Nanobody substitutions against a YdhG-like protein

A methionine at the very start of the target's chain lies beside a helical surface that mixes charged and nonpolar side chains. The target is a YdhG-like domain-containing protein from a Bacteroidia bacterium, possibly one domain of it, and the binder is a nanobody. All structures and binding effects here are model predictions, not experimental findings.

Target: MNEKITDYIKNAPPGHREILEVLRGLILETVEGVVEEYKWRRPVFVKGSEFAYLRDASKHVALGFYKGHLLEDQKGLLEGEGIEMRHIKFHKLEDIDREQLKKWIAAASLG

Starting nanobody: QVQLQESGGGLEQPGGSLRLSCATSGVTSGFYVIGWYRQAPGKQRELVATFLGSKYVKYADFVEGRFTISRDNAKNTVYLQMNGLRPEDTAVYYCHAIGLDSTTGKLRSYWGQGTQVTVSS

Folding the sequences together gives this model.
């Protein structure tokens, strides 16, 4: 596990720390052979190419997908005005839908 | 109802060892995060060691190889083996878990009541 990402999470506010821990664990568990990198001042996840990132913002945690436009999003939960990048925000642990995120993470890692 | 009950704390000399236990119950599908935090007087809680999912383990830098987290799924128990104890390890040690609340189906954070570890100076 990447120590710079561990430090990033340790330095987050307690509520954000728990969210970041769950999301990191979910990405690592879902994607075989995933590589963790710290770049662009955030945790970045790589399988062949960068597919996801985590960001600790002032009032939420974001999980982003670099090719998020390709993800199935029937309920419109993904945000982002760019051509490719999409993200989802979490304010508390109960905002995390593990089954939905596993599907998006797996799909994103293939692209 | 998810319950976490710590035991195994106590008074020890520098260089000594303790094994902490956290008995768990009431979880539907296991824990996504489970491990140990500590809090010394006047300080914030800090991570000691935790499982992330089924196979990843994270240790705080200050552990320096002295502590080992493990678990026995048959007994629903998580352990912290603490070797090479130092006075600065004196703290209340808390079991912490994140798992699905069986009543709501939503992720919840759970804390035990804590067990005191004291290492004499």
């Amino acid at each position: 596990m990447n120590e710079k990402i561990t430090d990033y999470i340790k330095n987050a506010p307690p509520g954000h720390r728990e969210i970041l821990e769950v999301l990191r664990g979910l990405i690592l568990e879902t994607v075989e052979g995933v590589v963790e990198e710290y770049k662009w001042r955030r945790p970045v996840f790589v399988k062949g190419s960068e597919f996801a990132y985590l960001r600790d913002a002032s009032k939420h945690v974001a999980l982003g997908f670099y090719k998020g436009h390709l993800l199935e999003d029937q309920k419109g939960l993904l945000e982002g005005e760019g051509i490719e990048m999409r993200h989802i925000k979490f304010h508390k642990l109960e905002d995390i839908d593990r089954e939905q995120l596993k599907k998006w993470i797996a799909a994103a890692s293939l692209g | 109802q998810v319950q976490l009950q710590e035991s195994g704390g106590g008074l020890e000399q520098p260089g000594g060892s303790l094994r902490l236990s956290c008995a768990t119950s009431g979880v539907t599908s296991g824990f996504y995060v489970i491990g140990w935090y500590r809090q010394a007087p006047g300080k914030q809680r800090e991570l000691v060691a935790t499982f992330l999912g089924s196979k990843y383990v994270k240790y705080a830098d200050f552990v320096e190889g002295r502590f080992t987290i493990s678990r026995d799924n048959a007994k629903n128990t998580v352990y912290l083996q603490m070797n090479g104890l130092r006075p600065e390890d004196t703290a209340v040690y808390y079991c912490h878990a994140i798992g699905l609340d069986s009543t709501t189906g939503k992720l919840r954070s759970y804390w035990g009541q804590g067990t005191q570890v004291t290492v004499s100076s």

Numbering runs sequentially along each chain, without an antibody scheme. Each variant is made from, and compared with, the working design, the best so far. Substitutions are always in the binder.

The first variant is S to W at position 109 in CDR3, where serine hydrogen-bonds to target E18. What this does to predicted binding is weaken it sharply. No reliable pose emerges. Tryptophan probably cannot reproduce the small hydroxyl's bond in that space.

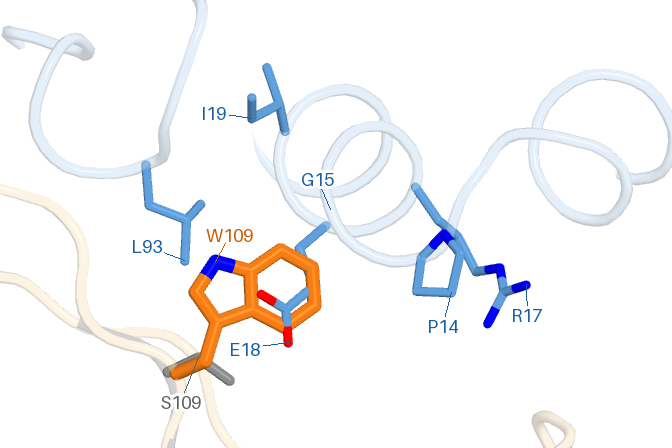
S to W at position 109, overlaid on the earlier pose near target R17, E18 and I19, with the old side chain gray, the new orange and target residues blue. Only one of the repeated predictions is pictured each time, with dashes for its possible hydrogen bonds; a bond that most other predictions lack is treated as absent in the text.

Next is Y to R at position 32 in CDR1, where tyrosine rests against target R98. The computed effect is very unfavorable for binding. The complex has no dependable arrangement, perhaps because a positive charge now faces another arginine.

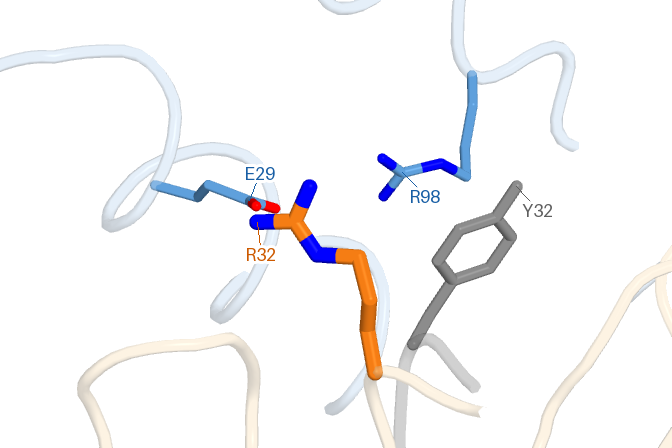
Y to R at position 32, overlaid on the earlier pose near target E29 and R98.

Y to L at position 56 replaces a CDR2 ring lying against target M1 and L28. In the model, this seems unfavorable to binding. Leucine keeps L28 but loses M1, as does binder K58. The smaller side chain apparently cannot span the patch.

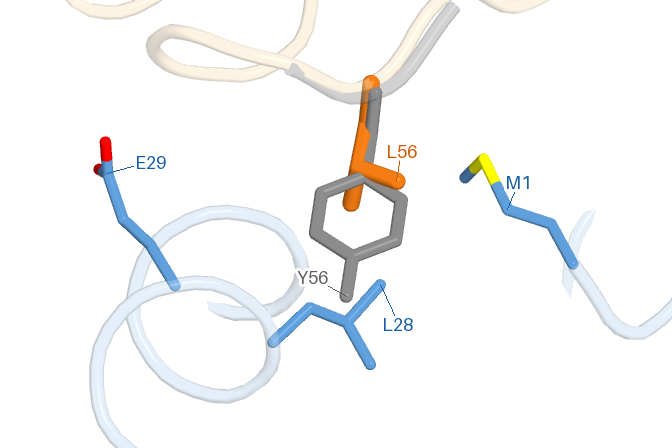
Y to L at position 56, with target M1, L28 and E29.

Y to Q at position 56 exchanges the same ring for an amide. On a quick pass, it seems to hurt predicted binding. The pose is uncertain, and a polar group is likely a poor partner for target M1 and L28.

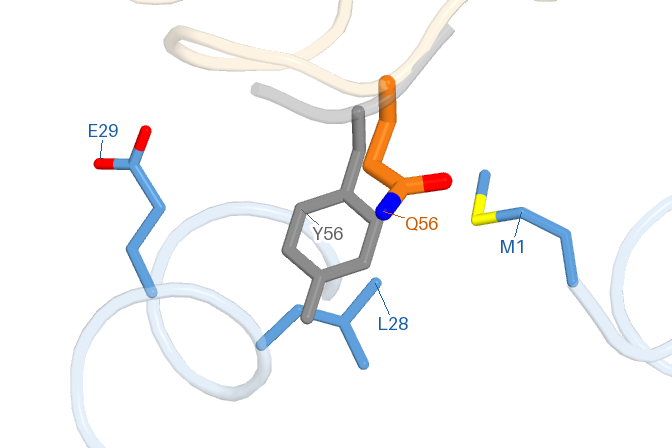
Y to Q at position 56, with target M1, L28 and E29.

Y to F at position 32 removes the hydroxyl from the ring touching target R98. Predicted binding afterward is stronger, and this becomes the working design. The ring now sits against target V22, G25 and L26, a nonpolar patch it may enter more easily without a hydroxyl to bury. Binder S54 gains a backbone hydrogen bond to target E29, and binder K55 a salt bridge to target E32. Binder V33 and H96 lose their packing against target V22 and E18, respectively.

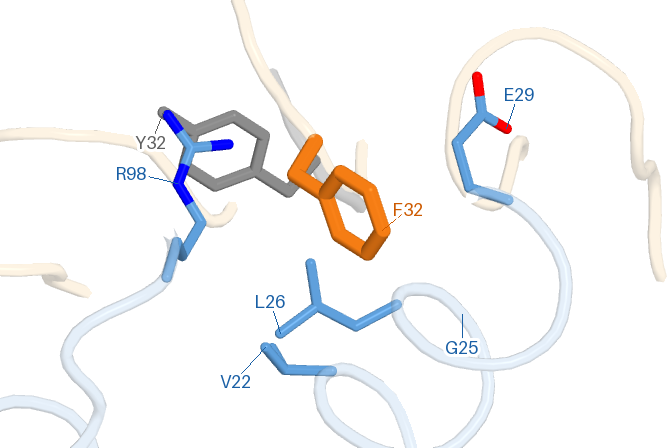
Y to F at position 32, with target V22, G25, L26, E29 and R98.

Y to D at position 56 puts an acid in place of the ring covering target M1 and L28. This is predicted to weaken binding greatly, and no trustworthy pose is found. Aspartate probably both uncovers the nonpolar patch and repels nearby target E29.

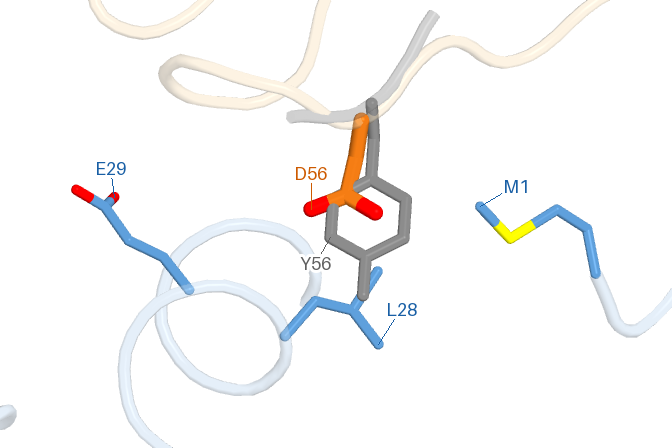
Y to D at position 56, with target M1, L28 and E29.

G to N at position 53 adds a side chain where CDR2 only grazes target E29. The modelled effect is unfavorable for binding. Asparagine also just brushes E29. Binder H96 regains its packing on target E18, but binder F32 leaves target V22, G25 and L26 for R98, suggesting that the added bulk displaces the ring.

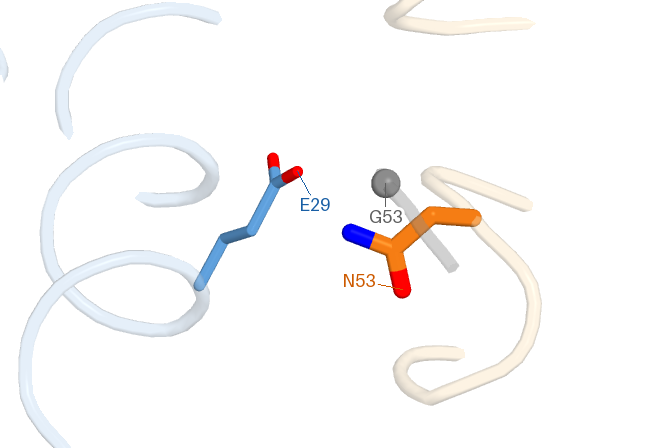
G to N at position 53, with target E29.

I to Y at position 98 changes a CDR3 residue nestled against target E18, V22 and L93. In the working design, this seems strongly unfavorable to predicted binding. The model cannot place the binder with confidence, and the long ring may not fit where isoleucine does.

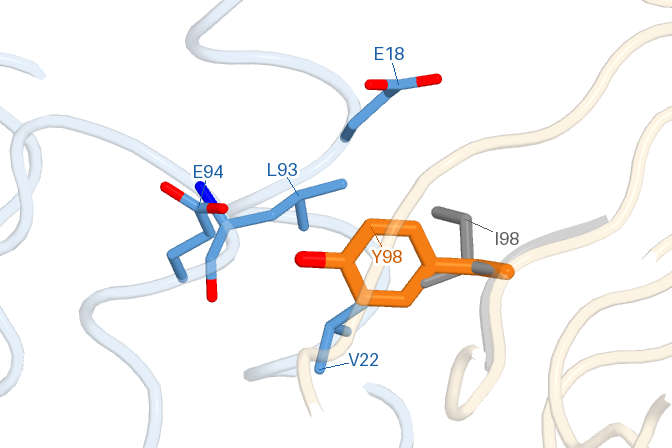
I to Y at position 98, overlaid on the earlier pose near target E18, V22, L93 and E94.

G to L at position 53 puts a branched nonpolar group at the glancing contact with target E29. It looks to hurt computed binding badly. No reliable pose results, plausibly because there is little room beside the helix.

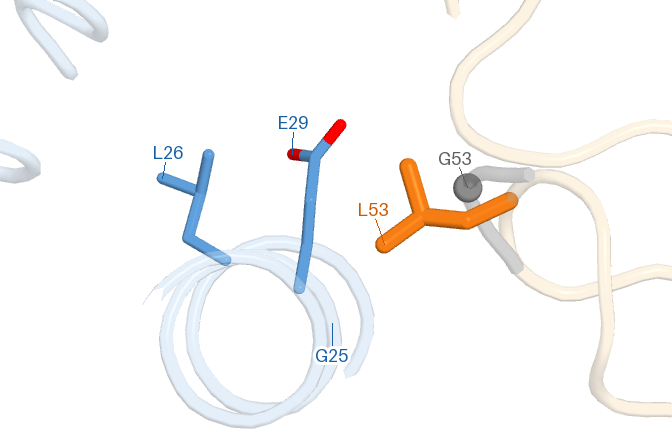
G to L at position 53, with target G25, L26 and E29.

L to F at position 107 alters the CDR3 residue lying on target L93, I96 and R98. Binding is predicted to be stronger, and the substitution joins F32 in the working design. Phenylalanine keeps those contacts and reaches target V22, likely filling the nonpolar hollow more completely. Binder L52 moves from target M1 to G25, and binder H96 again packs against target E18.

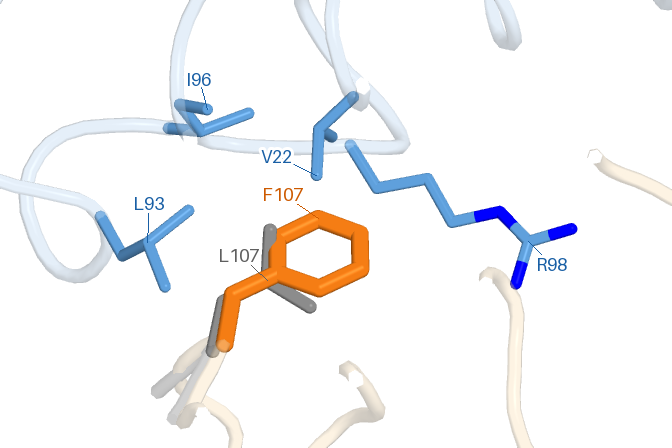
L to F at position 107, with target V22, L93, I96 and R98.

F to W at position 32 enlarges the ring seated on target V22, G25 and L26. What this does to modelled binding is weaken it severely. Tryptophan keeps G25 and L26 and touches E29 and R98, but loses V22, while binder L52 picks up target R24. The larger ring seems to ride out toward charged residues at the expense of a close nonpolar fit.

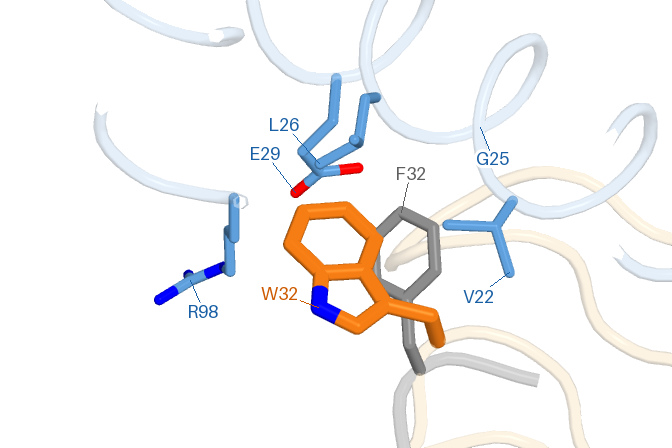
F to W at position 32, with target V22, G25, L26, E29 and R98.

G to S at position 53 places a small hydroxyl where glycine skims target E29. The predicted effect is unfavorable for binding. Serine hydrogen-bonds to E29, but binder S54 loses its backbone and side-chain bonds to that glutamate. With asparagine and leucine also faring worse, this loop probably needs glycine's small size or backbone freedom.

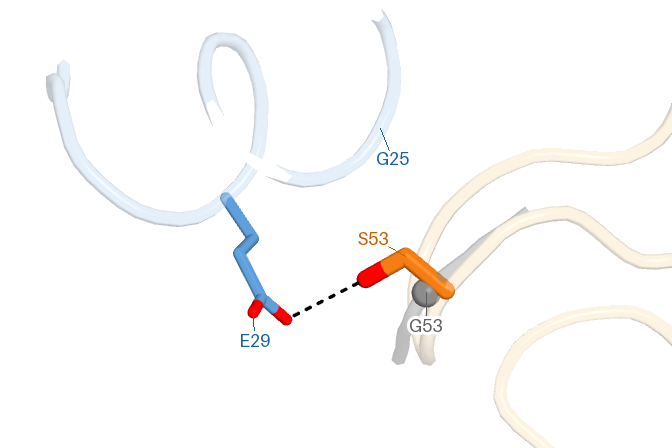
G to S at position 53, with target G25 and E29.

R to P at position 108 replaces a CDR3 arginine that initially formed a salt bridge with target E94 and now only brushes L93 and E94. The substitution appears highly unfavorable to computed binding, and leaves no dependable pose. Such light contacts do not explain the loss; proline may distort the backbone next to binder F107.

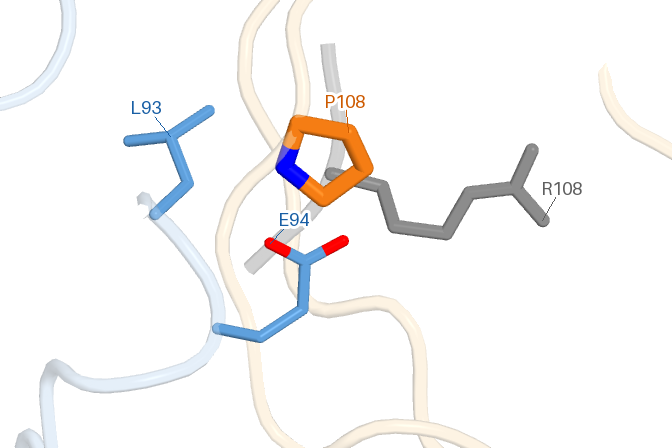
R to P at position 108, overlaid on the earlier pose near target L93 and E94.

K to V at position 58 removes a CDR2 lysine that touches target M1 and T6 and forms a salt bridge with E21, but sits near the positive R24. It seems to help predicted binding and is carried into the working design. Valine keeps M1 and T6. Binder Y37 recovers the hydrogen bond to target E21 that it had at the start, and binder L52 packs against target R24. Relief of charge repulsion may outweigh the lost salt bridge.

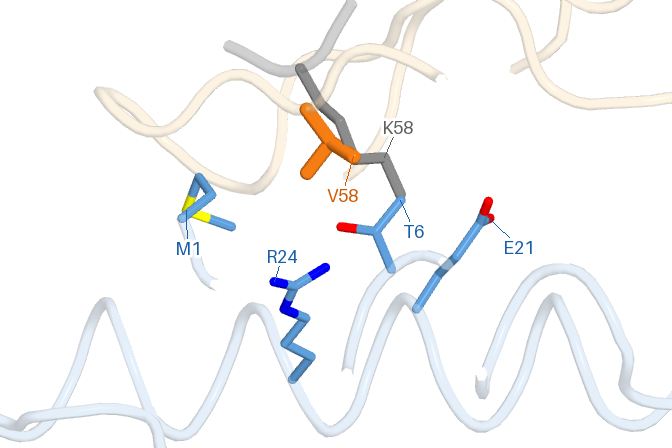
K to V at position 58, with target M1, T6, E21 and R24.

L to S at position 52 shrinks the CDR2 side chain resting on target R24 and G25. Expected binding is much weaker. Serine scarcely reaches target E21 and G25, binder S54 loses its bonds to target E29, and binder V58 loses target M1. A new contact between binder L47 and target K10 does not compensate. Leucine likely braces the loop against the helix.

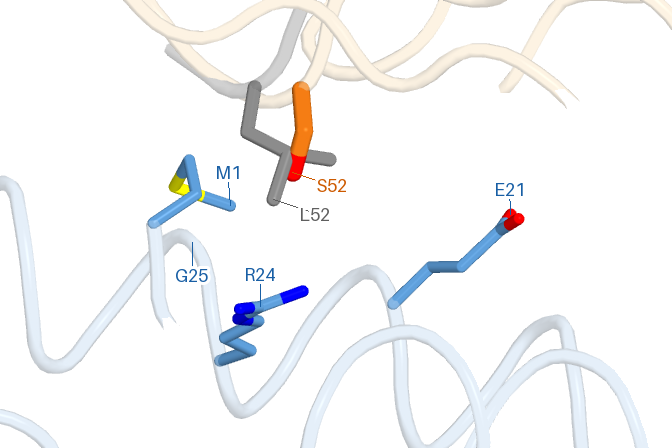
L to S at position 52, with target M1, E21, R24 and G25.

F to W at position 107 enlarges the ring against target V22, L93, I96 and R98. This is predicted to leave binding about as it is, so phenylalanine stays. Tryptophan keeps the same contacts and hydrogen-bonds to the backbone of I96. The hollow seems to accept either ring, with no clear gain from the extra bond.

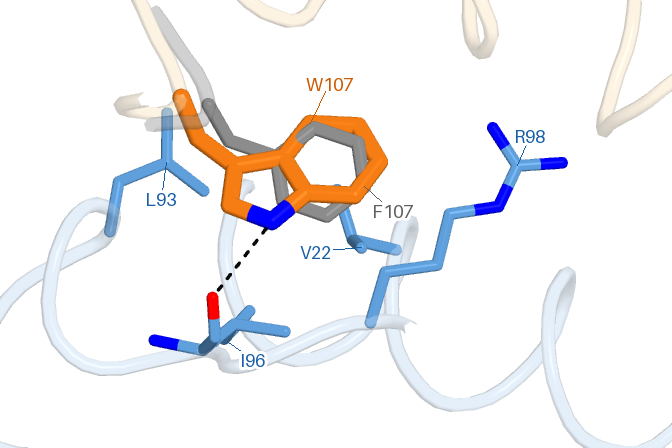
F to W at position 107, with target V22, L93, I96 and R98.

The best design overall carries F32, V58 and F107. It has a confidently modelled interface and is predicted to bind far better than the starting nanobody.

Final nanobody: QVQLQESGGGLEQPGGSLRLSCATSGVTSGFFVIGWYRQAPGKQRELVATFLGSKYVVYADFVEGRFTISRDNAKNTVYLQMNGLRPEDTAVYYCHAIGLDSTTGKFRSYWGQGTQVTVSS

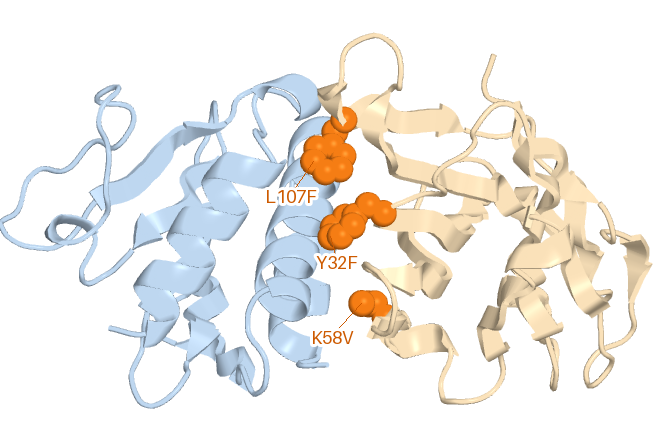
The final complex, with the target pale blue, the binder pale orange and side chains that differ from the start as orange spheres.

The predictions favor well-fitted nonpolar side chains around target V22: binder F32 against V22, G25 and L26, binder I98 against E18, V22 and L93, and a large aromatic at position 107 reaching L93, I96 and R98. In CDR2, they favor L52 on target R24 and G25, Y56 across target M1 and L28, and an uncharged valine at position 58 on target M1 and T6. Hydrogen bonds to the target's glutamates complete the modelled interface, from binder H96 and S109 to E18, Y37 to E21 and S54 to E29.

They disfavor positive charge near target R24 or R98, oversized rings at binder positions 32, 98 and 109, smaller or nonaromatic replacements at 56, a small polar residue at 52, any tested side chain at 53, and proline at 108. An added hydrogen bond alone is not enough: the predictions favor keeping the surrounding fit intact.